Nanobody variants against the invasion protein IalB

Target, invasion protein IalB from Bradyrhizobium (possibly one domain of it): MMRENNAGGYMRANQVSVLAMMLFAGTVCAHAKDERQIVGSWIVSNNEDRFGKGGTFVAAVLDQNGGTALAVRCIEKDLSIAVIDSSQDPKPLKVGTAYVVKMRTDKEPIMTTAGKAIGDRLIQFDTQADMVRTIRKGRETAIRLENDNGVSRTLIFPTKGNMKALARVADECNLD
Starting binder, a 112-residue nanobody: EVQLVESGGGLVQAGGSLRLSCVASGISVRIALMAWYRQPPGNERDWVATILSDRINYADSVKGRFTVSRDNAKNTLYLQMNSLEPEDTATYYCWDILEDIWGQGTLVTVSS

Folding the sequences together gives this model.
């Protein structure tokens, strides 16, 4: 379960801008170390890769109970939605477990897709661009996860600030 | 690059207290989405607590006994554990959720 990420330190592109530090006099080290921001309900982490395949752009929000995060990601131009489960009494997910995912933002029509556990706490959706466009336009997104035993959970995500929070994902993964 | 280093584990008698530290680099704990997890010997990892900005959520099994706090100047996340029970024996990890980075863990052993 433990990951060690100390080999060389150059496998991810981190955007630390010396110019940005100069432009924000008095913000010593905070902006140089922190490319993350809070935007409404979202935490946003944007990391450009000028020489790679398109960088890493992530926005995540906690559900109403605070035990689960919804992440919308554009990683090297690959768009994905994932649920990161830190709920109070979860057994670790069995990797490969399949889910039916139903999503409803505000009063919009229900969208259905597949999901799969790809880590102990991570369920990744088969992601369509319209799902992200729909999340981005609304104020609340409900996600129902149903496994192949018929057991289901419903998670409610307040998504205030979503237009701004998801702007880089939308741009980098060509949603607009 | 995000790195997390836990410390403060040790042997403690039931009813005792212990404070764990998670020193972060590459992120600010003020604006991080992080969690504490624990892995009892021979068992799977259990969620302990999640923090995002000012929101902190606890597992029912630790609520009222464990408290998460932070020191922004030291860029450190803390887990204060009170009223410890033998069932709290585990290796405790901090986790940066966005980067999927875990610390190395720190062992807490609670004896009867």
């Amino acid at each position: 379960m433990m990951r060690e990420n100390n080999a060389g330190g150059y496998m991810r592109a981190n955007q630390v801008s010396v110019l940005a530090m100069m432009l924000f006099a008095g913000t010593v080290c905070a902006h140089a170390k922190d490319e993350r921001q809070i935007v409404g309900s979202w935490i946003v982490s944007n990391n450009e890769d000028r020489f790679g395949k398109g960088g890493t752009f992530v926005a995540a929000v906690l559900d109403q109970n605070g035990g689960t995060a919804l992440a919308v990601r554009c990683i090297e131009k690959d768009l994905s939605i994932a649920v990161i489960d830190s709920s109070q009494d979860p057994k670790p997910l069995k990797v490969g477990t399949a889910y039916v995912v139903k999503m409803r933002t505000d009063k919009e029509p229900i969208m259905t897709t597949a999901g799969k556990a790809i880590g102990d706490r991570l369920i990744q959706f088969d992601t369509q661009a319209d799902m992200v466009r729909t999340i981005r336009k609304g104020r609340e997104t409900a996600i129902r996860l149903e496994n192949d035993n018929g057991v289901s959970r419903t998670l409610i995500f307040p998504t205030k600030g979503n237009m701004k929070a998801l702007a880089r994902v939308a741009d980098e993964c060509n949603l607009d | 690059e995000v790195q997390l280093v836990e410390s403060g584990g040790g042997l403690v008698q039931a009813g005792g207290s212990l404070r764990l530290s998670c020193v972060a680099s590459g992120i600010s704990v003020r604006i991080a989405l992080m969690a504490w997890y624990r892995q009892p010997p021979g068992n799977e990892r259990d969620w302990v607590a999640t923090i995002l900005s000012d929101r902190i959520n606890y597992a029912d099994s630790v609520k009222g006994r464990f408290t998460v706090s932070r020191d922004n100047a030291k860029n450190t996340l803390y887990l204060q554990m009170n009223s410890l029970e033998p069932e709290d024996t585990a290796t405790y990890y901090c986790w940066d959720i966005l980067e999927d980075i875990w610390g190395q863990g720190t062992l807490v052993t609670v004896s009867s």

The structures here are predicted, and each change in binding is a computational model's judgement of those predicted interfaces, not a measurement.

1. The first variant carries a single edit in CDR2, R55→N. In the starting design, which is the first reference, R55 lies against the target's L62 and hydrogen-bonds to the backbone of D63. R55→N is predicted to make no real difference to binding. N55 has no lasting contact with the target, and W47 of the binder loses its contact with S87. Asparagine is shorter and uncharged, so arginine's contacts seem to contribute little in this pose. The reference stays as it was.

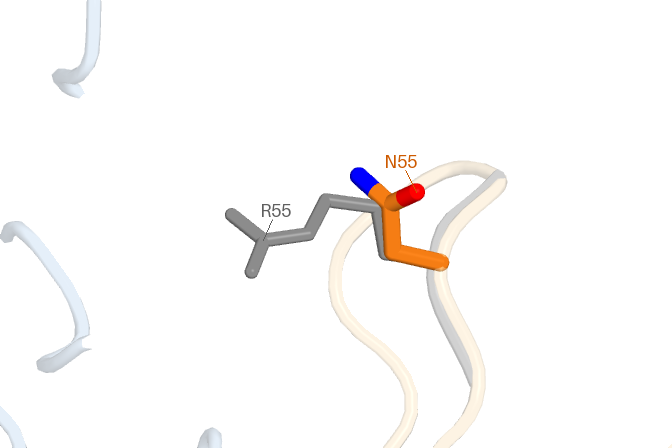
Close-up of R55→N, with the old side chain in gray and the new one in orange; no target residue (blue) is close enough to be drawn. The close-ups each come from a single predicted structure, whose polar contacts are dashed; the text goes by what most predictions agree on, which may be fewer bonds.

2. This variant changes CDR3 by one residue, L98→Y. In the reference, L98 rests on the target's R36 and I43. In the presence of L98→Y, binding to the target appears diminished, according to the model. It no longer settles on a reliable pose, so new contacts cannot be read. Tyrosine is bulkier and more polar than leucine, which may suit this spot less well. The edit is dropped.

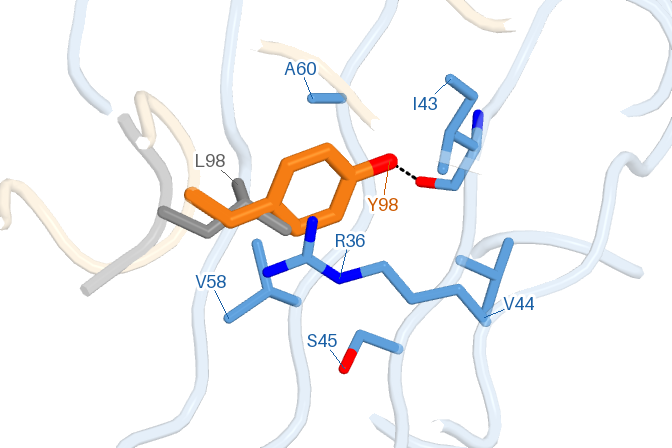
Close-up of L98→Y, with target residues including R36, I43, V58 and A60.

3. Here L98→Y returns together with A32→Y in CDR1. A32 is a small side chain at the edge of contact with the target's R36 and I43, the same two residues that L98 covers. Following this pair of edits, the complex with the target is predicted to be much less stable. Again no trustworthy pose emerges. The drop is larger than with L98→Y alone, which suggests that a bulky ring at position 32 adds to the harm. The reference is unchanged.

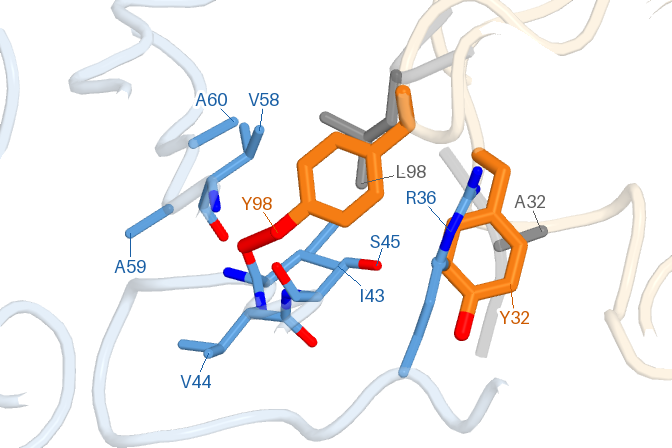
Close-up of L98→Y and A32→Y, with target residues including R36, I43, V58 and A60.

4. The next variant has one CDR3 edit, I97→L. I97 makes a hydrophobic contact with the target's I84. I97→L is predicted to make no difference to binding. L97 keeps the contact with I84, as might be expected when one aliphatic side chain replaces another of the same size. The reference still stands.

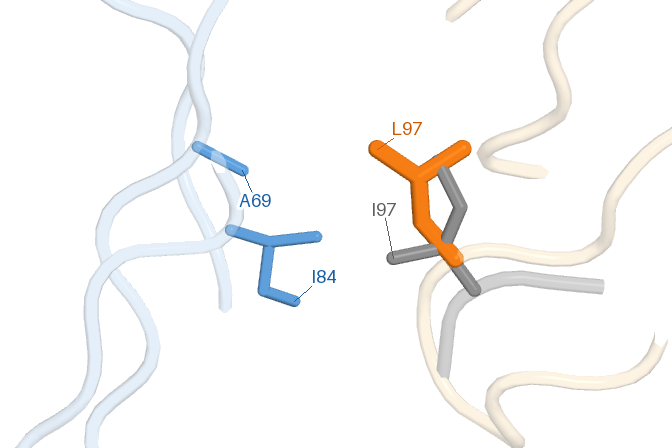
Close-up of I97→L, with A69 and I84 of the target.

5. Four edits come together: S28→K in CDR1, R55→G and Y58→W in CDR2, and L98→F in CDR3. In the reference, the backbone of S28 hydrogen-bonds to the target's D34, R55 touches L62 and D63, Y58 only grazes Q88, and L98 covers R36 and I43. In the presence of these edits, binding to the target appears strongly diminished in the model. The predicted pose is too uncertain to interpret, and the four effects cannot be separated. None of the edits is kept.

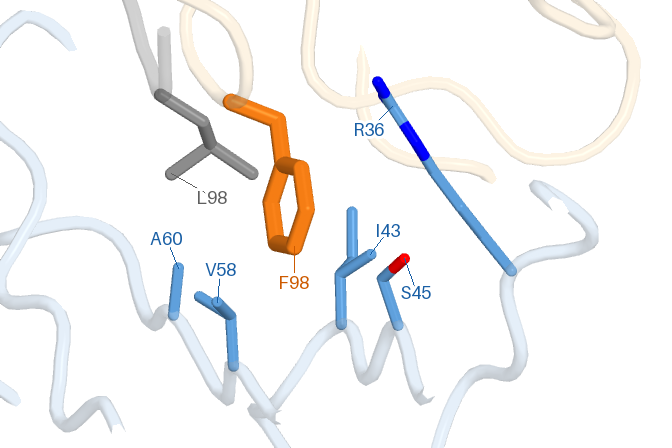
Close-up of L98→F, with R36, I43, S45, V58 and A60 of the target.

6. This variant pairs S28→F in CDR1 with R55→S in CDR2. The reference residues are those just described: S28 bonding through its backbone to D34, and R55 reaching L62 and the backbone of D63. Following the two edits, the complex with the target is predicted to be less stable. No dependable pose is found. R55→N was neutral by itself, which may point towards F28, but the pair does not settle the matter. The reference remains the starting design.

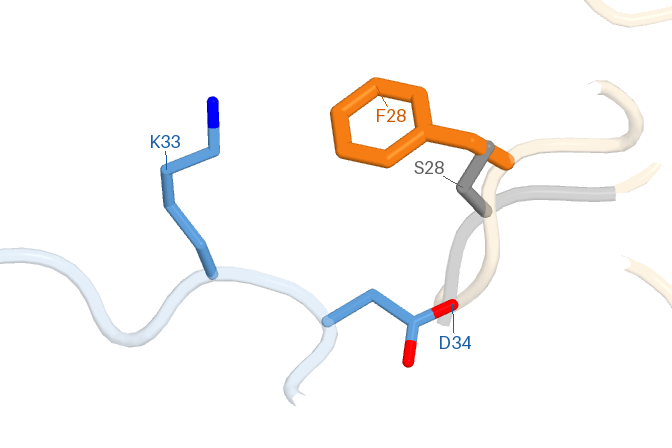
Close-up of S28→F, with K33 and D34 of the target.

7. Four edits are combined: A32→S and M34→V in CDR1, and S53→G and N57→F in CDR2. In the reference, A32 and S53 sit at the margin of the interface, near R36 and I43 and near I38 respectively. M34 has no lasting target contact, while N57 hydrogen-bonds to the backbone of N65 and lies against G66. Together these edits are predicted to improve binding, and by a large margin. The pose shifts. F57 now covers L62, N65 and G66, W47 gains G66 and G67, and Y37 gains a hydrogen bond to S86. The larger hydrophobic surface of F57 is a plausible contributor, though the edits were not tested apart. All four carry forward into the new reference.

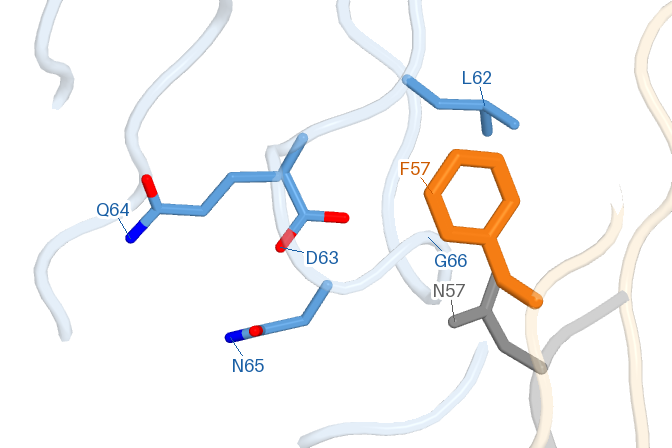
Close-up of N57→F, with L62, D63, Q64, N65 and G66 of the target.

8. On this new reference, S28→I in CDR1 is joined by W95→Y in CDR3. In the shifted pose S28 has no steady target contact, whereas W95 lies against I84, S86 and R121. In the presence of both edits, binding to the target appears greatly diminished, by the model's estimate. I28 gains H31 and a backbone hydrogen bond to D34, but Y95 loses all steady contact. The smaller ring of tyrosine may not fill tryptophan's place, although the two edits are not separated. The reference is retained.

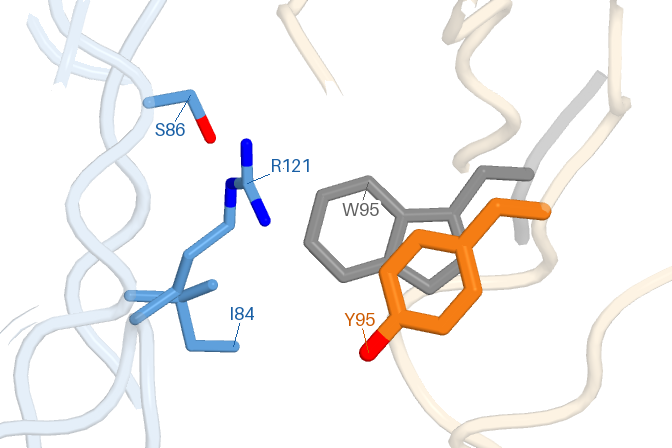
Close-up of W95→Y, with I84, S86 and R121 of the target.

9. Four edits come together: S28→T, I31→V and S32→A in CDR1, and F57→N in CDR2. The last two restore the starting residues. In the reference, I31 touches R36, Q37 and I38, S32 is marginal, S28 is free of the target, and F57 covers L62, N65 and G66. Following these edits, the complex with the target is predicted to be far less stable. V31 loses Q37, N57 loses L62, and the pose moves. Losing the aromatic ring at 57 is a likely factor, but not an isolated one. The edits are discarded.

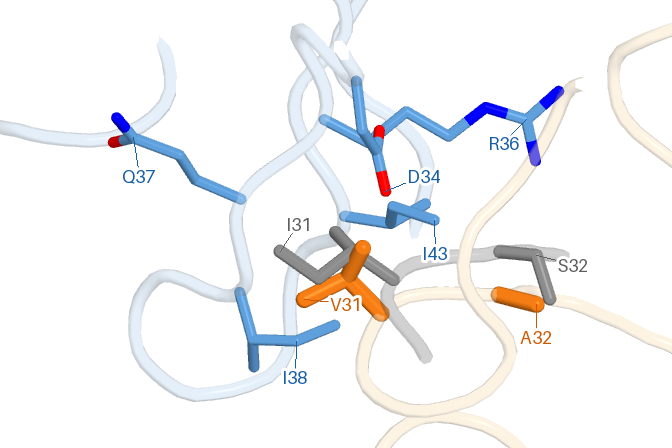
Close-up of I31→V and S32→A, with D34, R36, Q37, I38 and I43 of the target.

10. A single CDR1 edit follows, S28→D. S28 makes no steady contact with the target in the reference. S28→D is predicted to improve binding. D28 makes no steady contact either, and although the pose shifts, the listed contacts do not explain the gain. S28→D joins the reference.

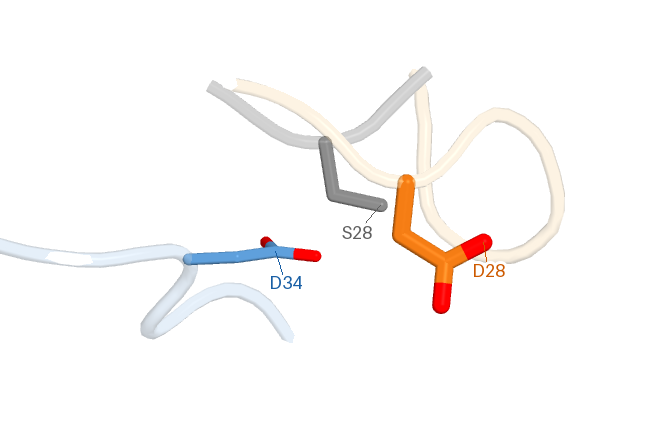
Close-up of S28→D, with D34 of the target.

11. This variant combines S32→K and L33→M in CDR1, R55→T in CDR2 and E99→M in CDR3. In the current reference, L33 rests on I43 and L62, and R55 now contacts S41 and hydrogen-bonds to its backbone. S32 and E99 are only marginally in touch, both near R36. In the presence of the four edits, binding to the target appears severely diminished in the prediction. There is no dependable pose. K32 would place a positive charge near the target's R36, a possible source of repulsion, but the blame cannot be divided. The reference does not change.

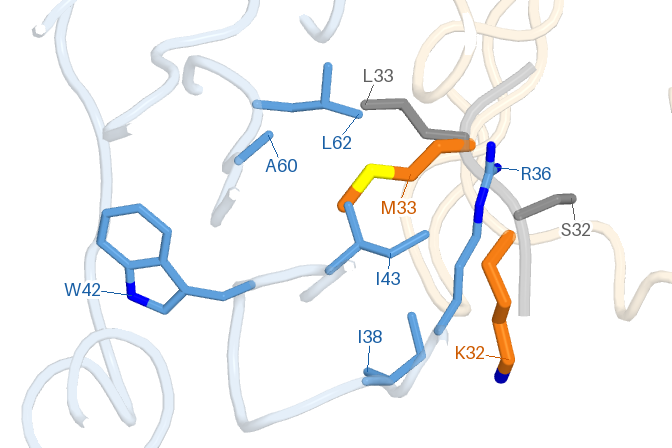
Close-up of L33→M and S32→K, with R36, I38, W42, I43, A60 and L62 of the target.

12. Two edits are made together, I31→V in CDR1 and F57→Y in CDR2. I31 touches R36, Q37 and I38, and F57 covers L62, N65 and G66. Following this pair, the complex with the target is predicted to be more stable. V31 gives up Q37 but keeps R36 and I38, Y57 keeps all three of its neighbors, and E44 gains P90. Tyrosine retains the aromatic ring and adds a polar group, which may suit this mixed surface. Neither edit can be credited alone, and both enter the reference.

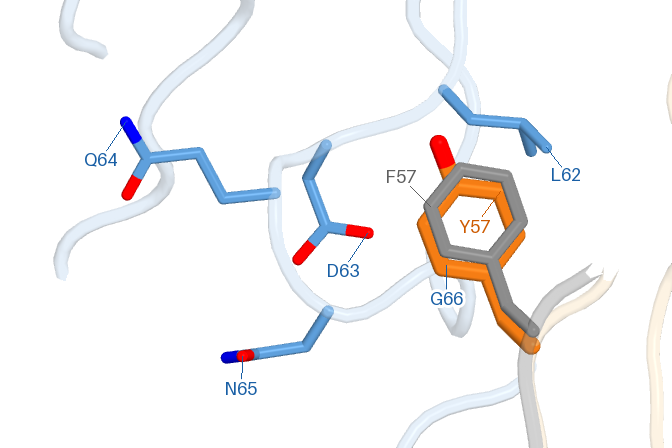
Close-up of F57→Y, with L62, D63, Q64, N65 and G66 of the target.

13. One CDR2 residue changes, L52→F. In the reference, L52 lies against the target's I43 and L62. L52→F is predicted to impair binding, and badly. F52 actually touches more of the target, adding S41 and W42, but the pose shifts and contacts are lost elsewhere: Y37 with R121, W47 with S86, and R55 with S41. The likely problem is size, with the larger ring disturbing its surroundings. L52 is kept.

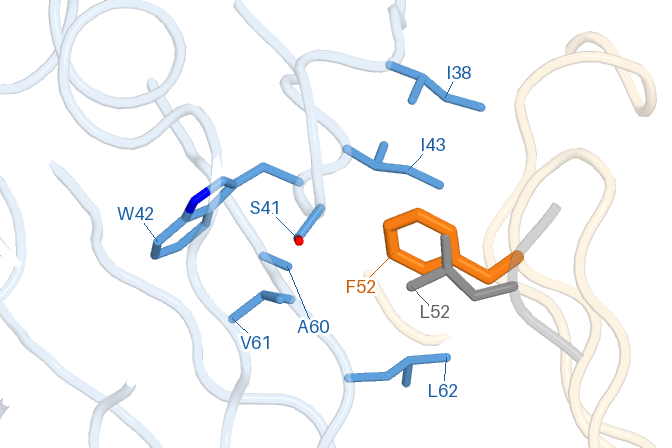
Close-up of L52→F, with target residues including S41, W42, I43 and L62.

14. Four edits are spread across the binder: I27→W in CDR1, R55→T in CDR2, and D96→S and I101→V in CDR3. In the reference, I27 touches R36, R55 holds S41, D96 forms a salt bridge with R36, and I101 has no steady contact. In the presence of these edits, binding to the target appears much diminished, on the model's reckoning. W27 still reaches R36, but T55 loses S41 and S96 merely brushes R36. Serine has no charge to pair with arginine, so the lost salt bridge probably matters, though its share is unknown. The reference holds.

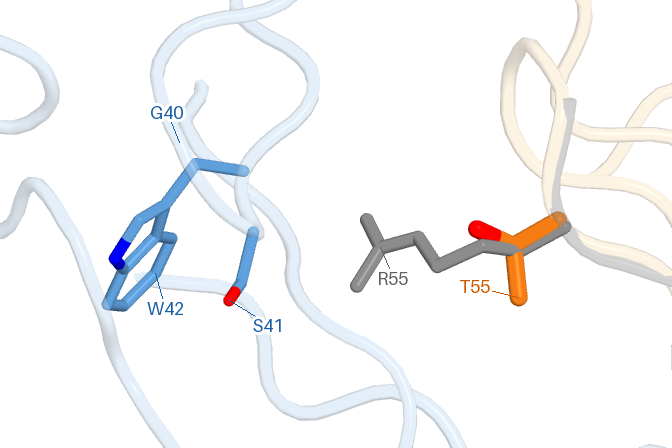
Close-up of R55→T, with G40, S41 and W42 of the target.

15. Two neighboring CDR3 residues change, I97→V and L98→D. I97 contacts I84, and L98 covers R36 and I43. Following these edits, the complex with the target is predicted to be far less stable, with no reliable pose. Aspartate puts a charge where leucine met the hydrophobic I43, a probable cause, although I97→V was not tested alone. Both edits are dropped.

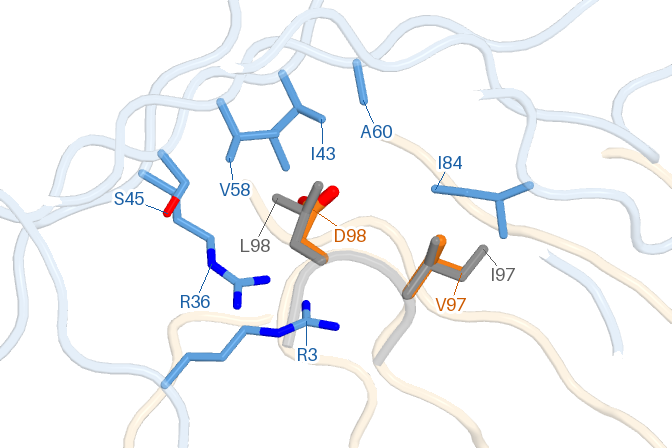
Close-up of L98→D and I97→V, with target residues including R36, I43, V58 and I84.

16. V31→I in CDR1, which restores the earlier isoleucine, is paired with R55→I in CDR2. V31 touches R36 and I38, and R55 contacts S41 and hydrogen-bonds to its backbone. The pair is predicted to impair binding, again by a large margin. I31 keeps both of its contacts, while I55 has none that last, and Y37 loses R121. Isoleucine cannot replace arginine's side-chain hydrogen bond, so R55→I is the likelier culprit, though this is unproven. The reference is unchanged.

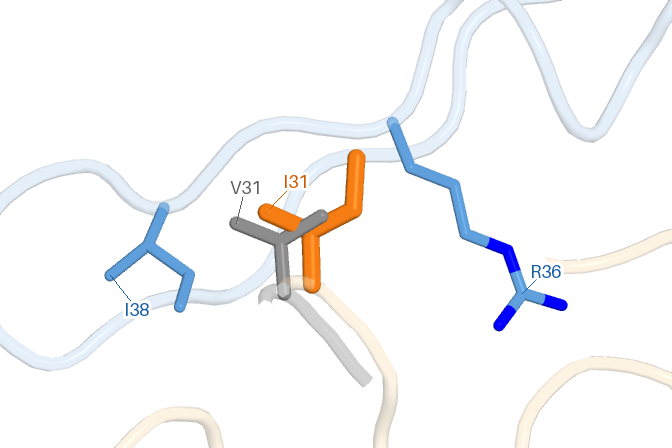
Close-up of V31→I, with R36 and I38 of the target.

17. This variant returns to CDR2 with a single edit, L52→R. L52 sits against I43 and L62. In the presence of L52→R, binding to the target appears far weaker in the model. R52 hydrogen-bonds to the backbone of G40 and touches S41 and I43, but loses L62. L33 also loses I43, Y37 loses R121, and E44 loses K91. A charged side chain probably fits poorly among these hydrophobic neighbors. The edit is not kept.

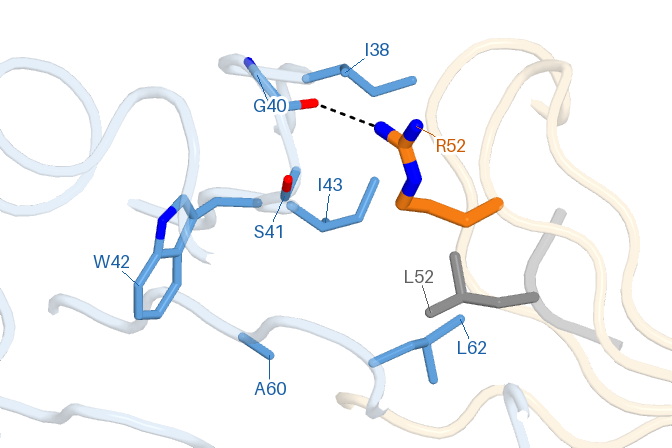
Close-up of L52→R, with target residues including G40, S41, I43 and L62.

The best design overall is variant 12, which differs from the starting nanobody by S28→D, I31→V, A32→S, M34→V, S53→G and N57→Y, and is predicted to bind far better.

Final design: EVQLVESGGGLVQAGGSLRLSCVASGIDVRVSLVAWYRQPPGNERDWVATILGDRIYYADSVKGRFTVSRDNAKNTLYLQMNSLEPEDTATYYCWDILEDIWGQGTLVTVSS

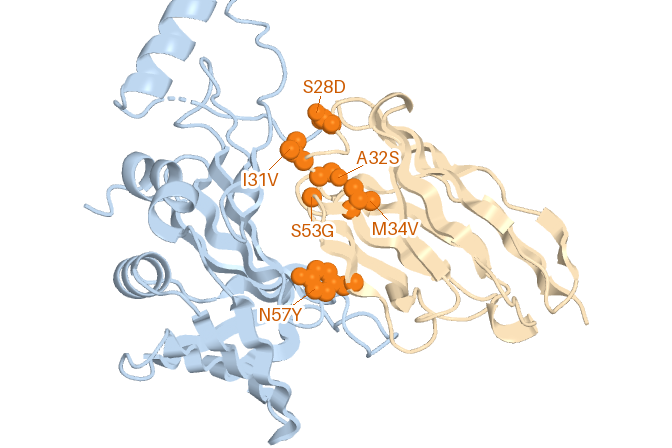
The whole final complex, with the target in pale blue, the binder in pale orange and the side chains that differ from the start as orange spheres.

What this target wants from a binder

The predictions favor a hydrophobic center. L52 should stay leucine, since both a larger ring and a charge there are strongly disfavored. L98 also looks best as leucine: tyrosine is worse by itself, and phenylalanine and aspartate appear only in failing combinations. Position 97 accepts isoleucine or leucine against I84.

Position 57 favors an aromatic side chain over L62, N65 and G66, with tyrosine in the best design, although every test there included other edits. W95 and the salt bridge from D96 to R36 are worth keeping, but the evidence for each comes from mixed variants. R55 could be replaced by asparagine at no predicted cost in the original pose. Once the pose has shifted and R55 holds S41, every variant that replaces it is predicted to do much worse, always alongside other edits.

At position 28, aspartate is favored for reasons the contacts do not show. Near R36, it seems wise to avoid bulk or positive charge at position 32, and to keep the acidic residues of CDR3.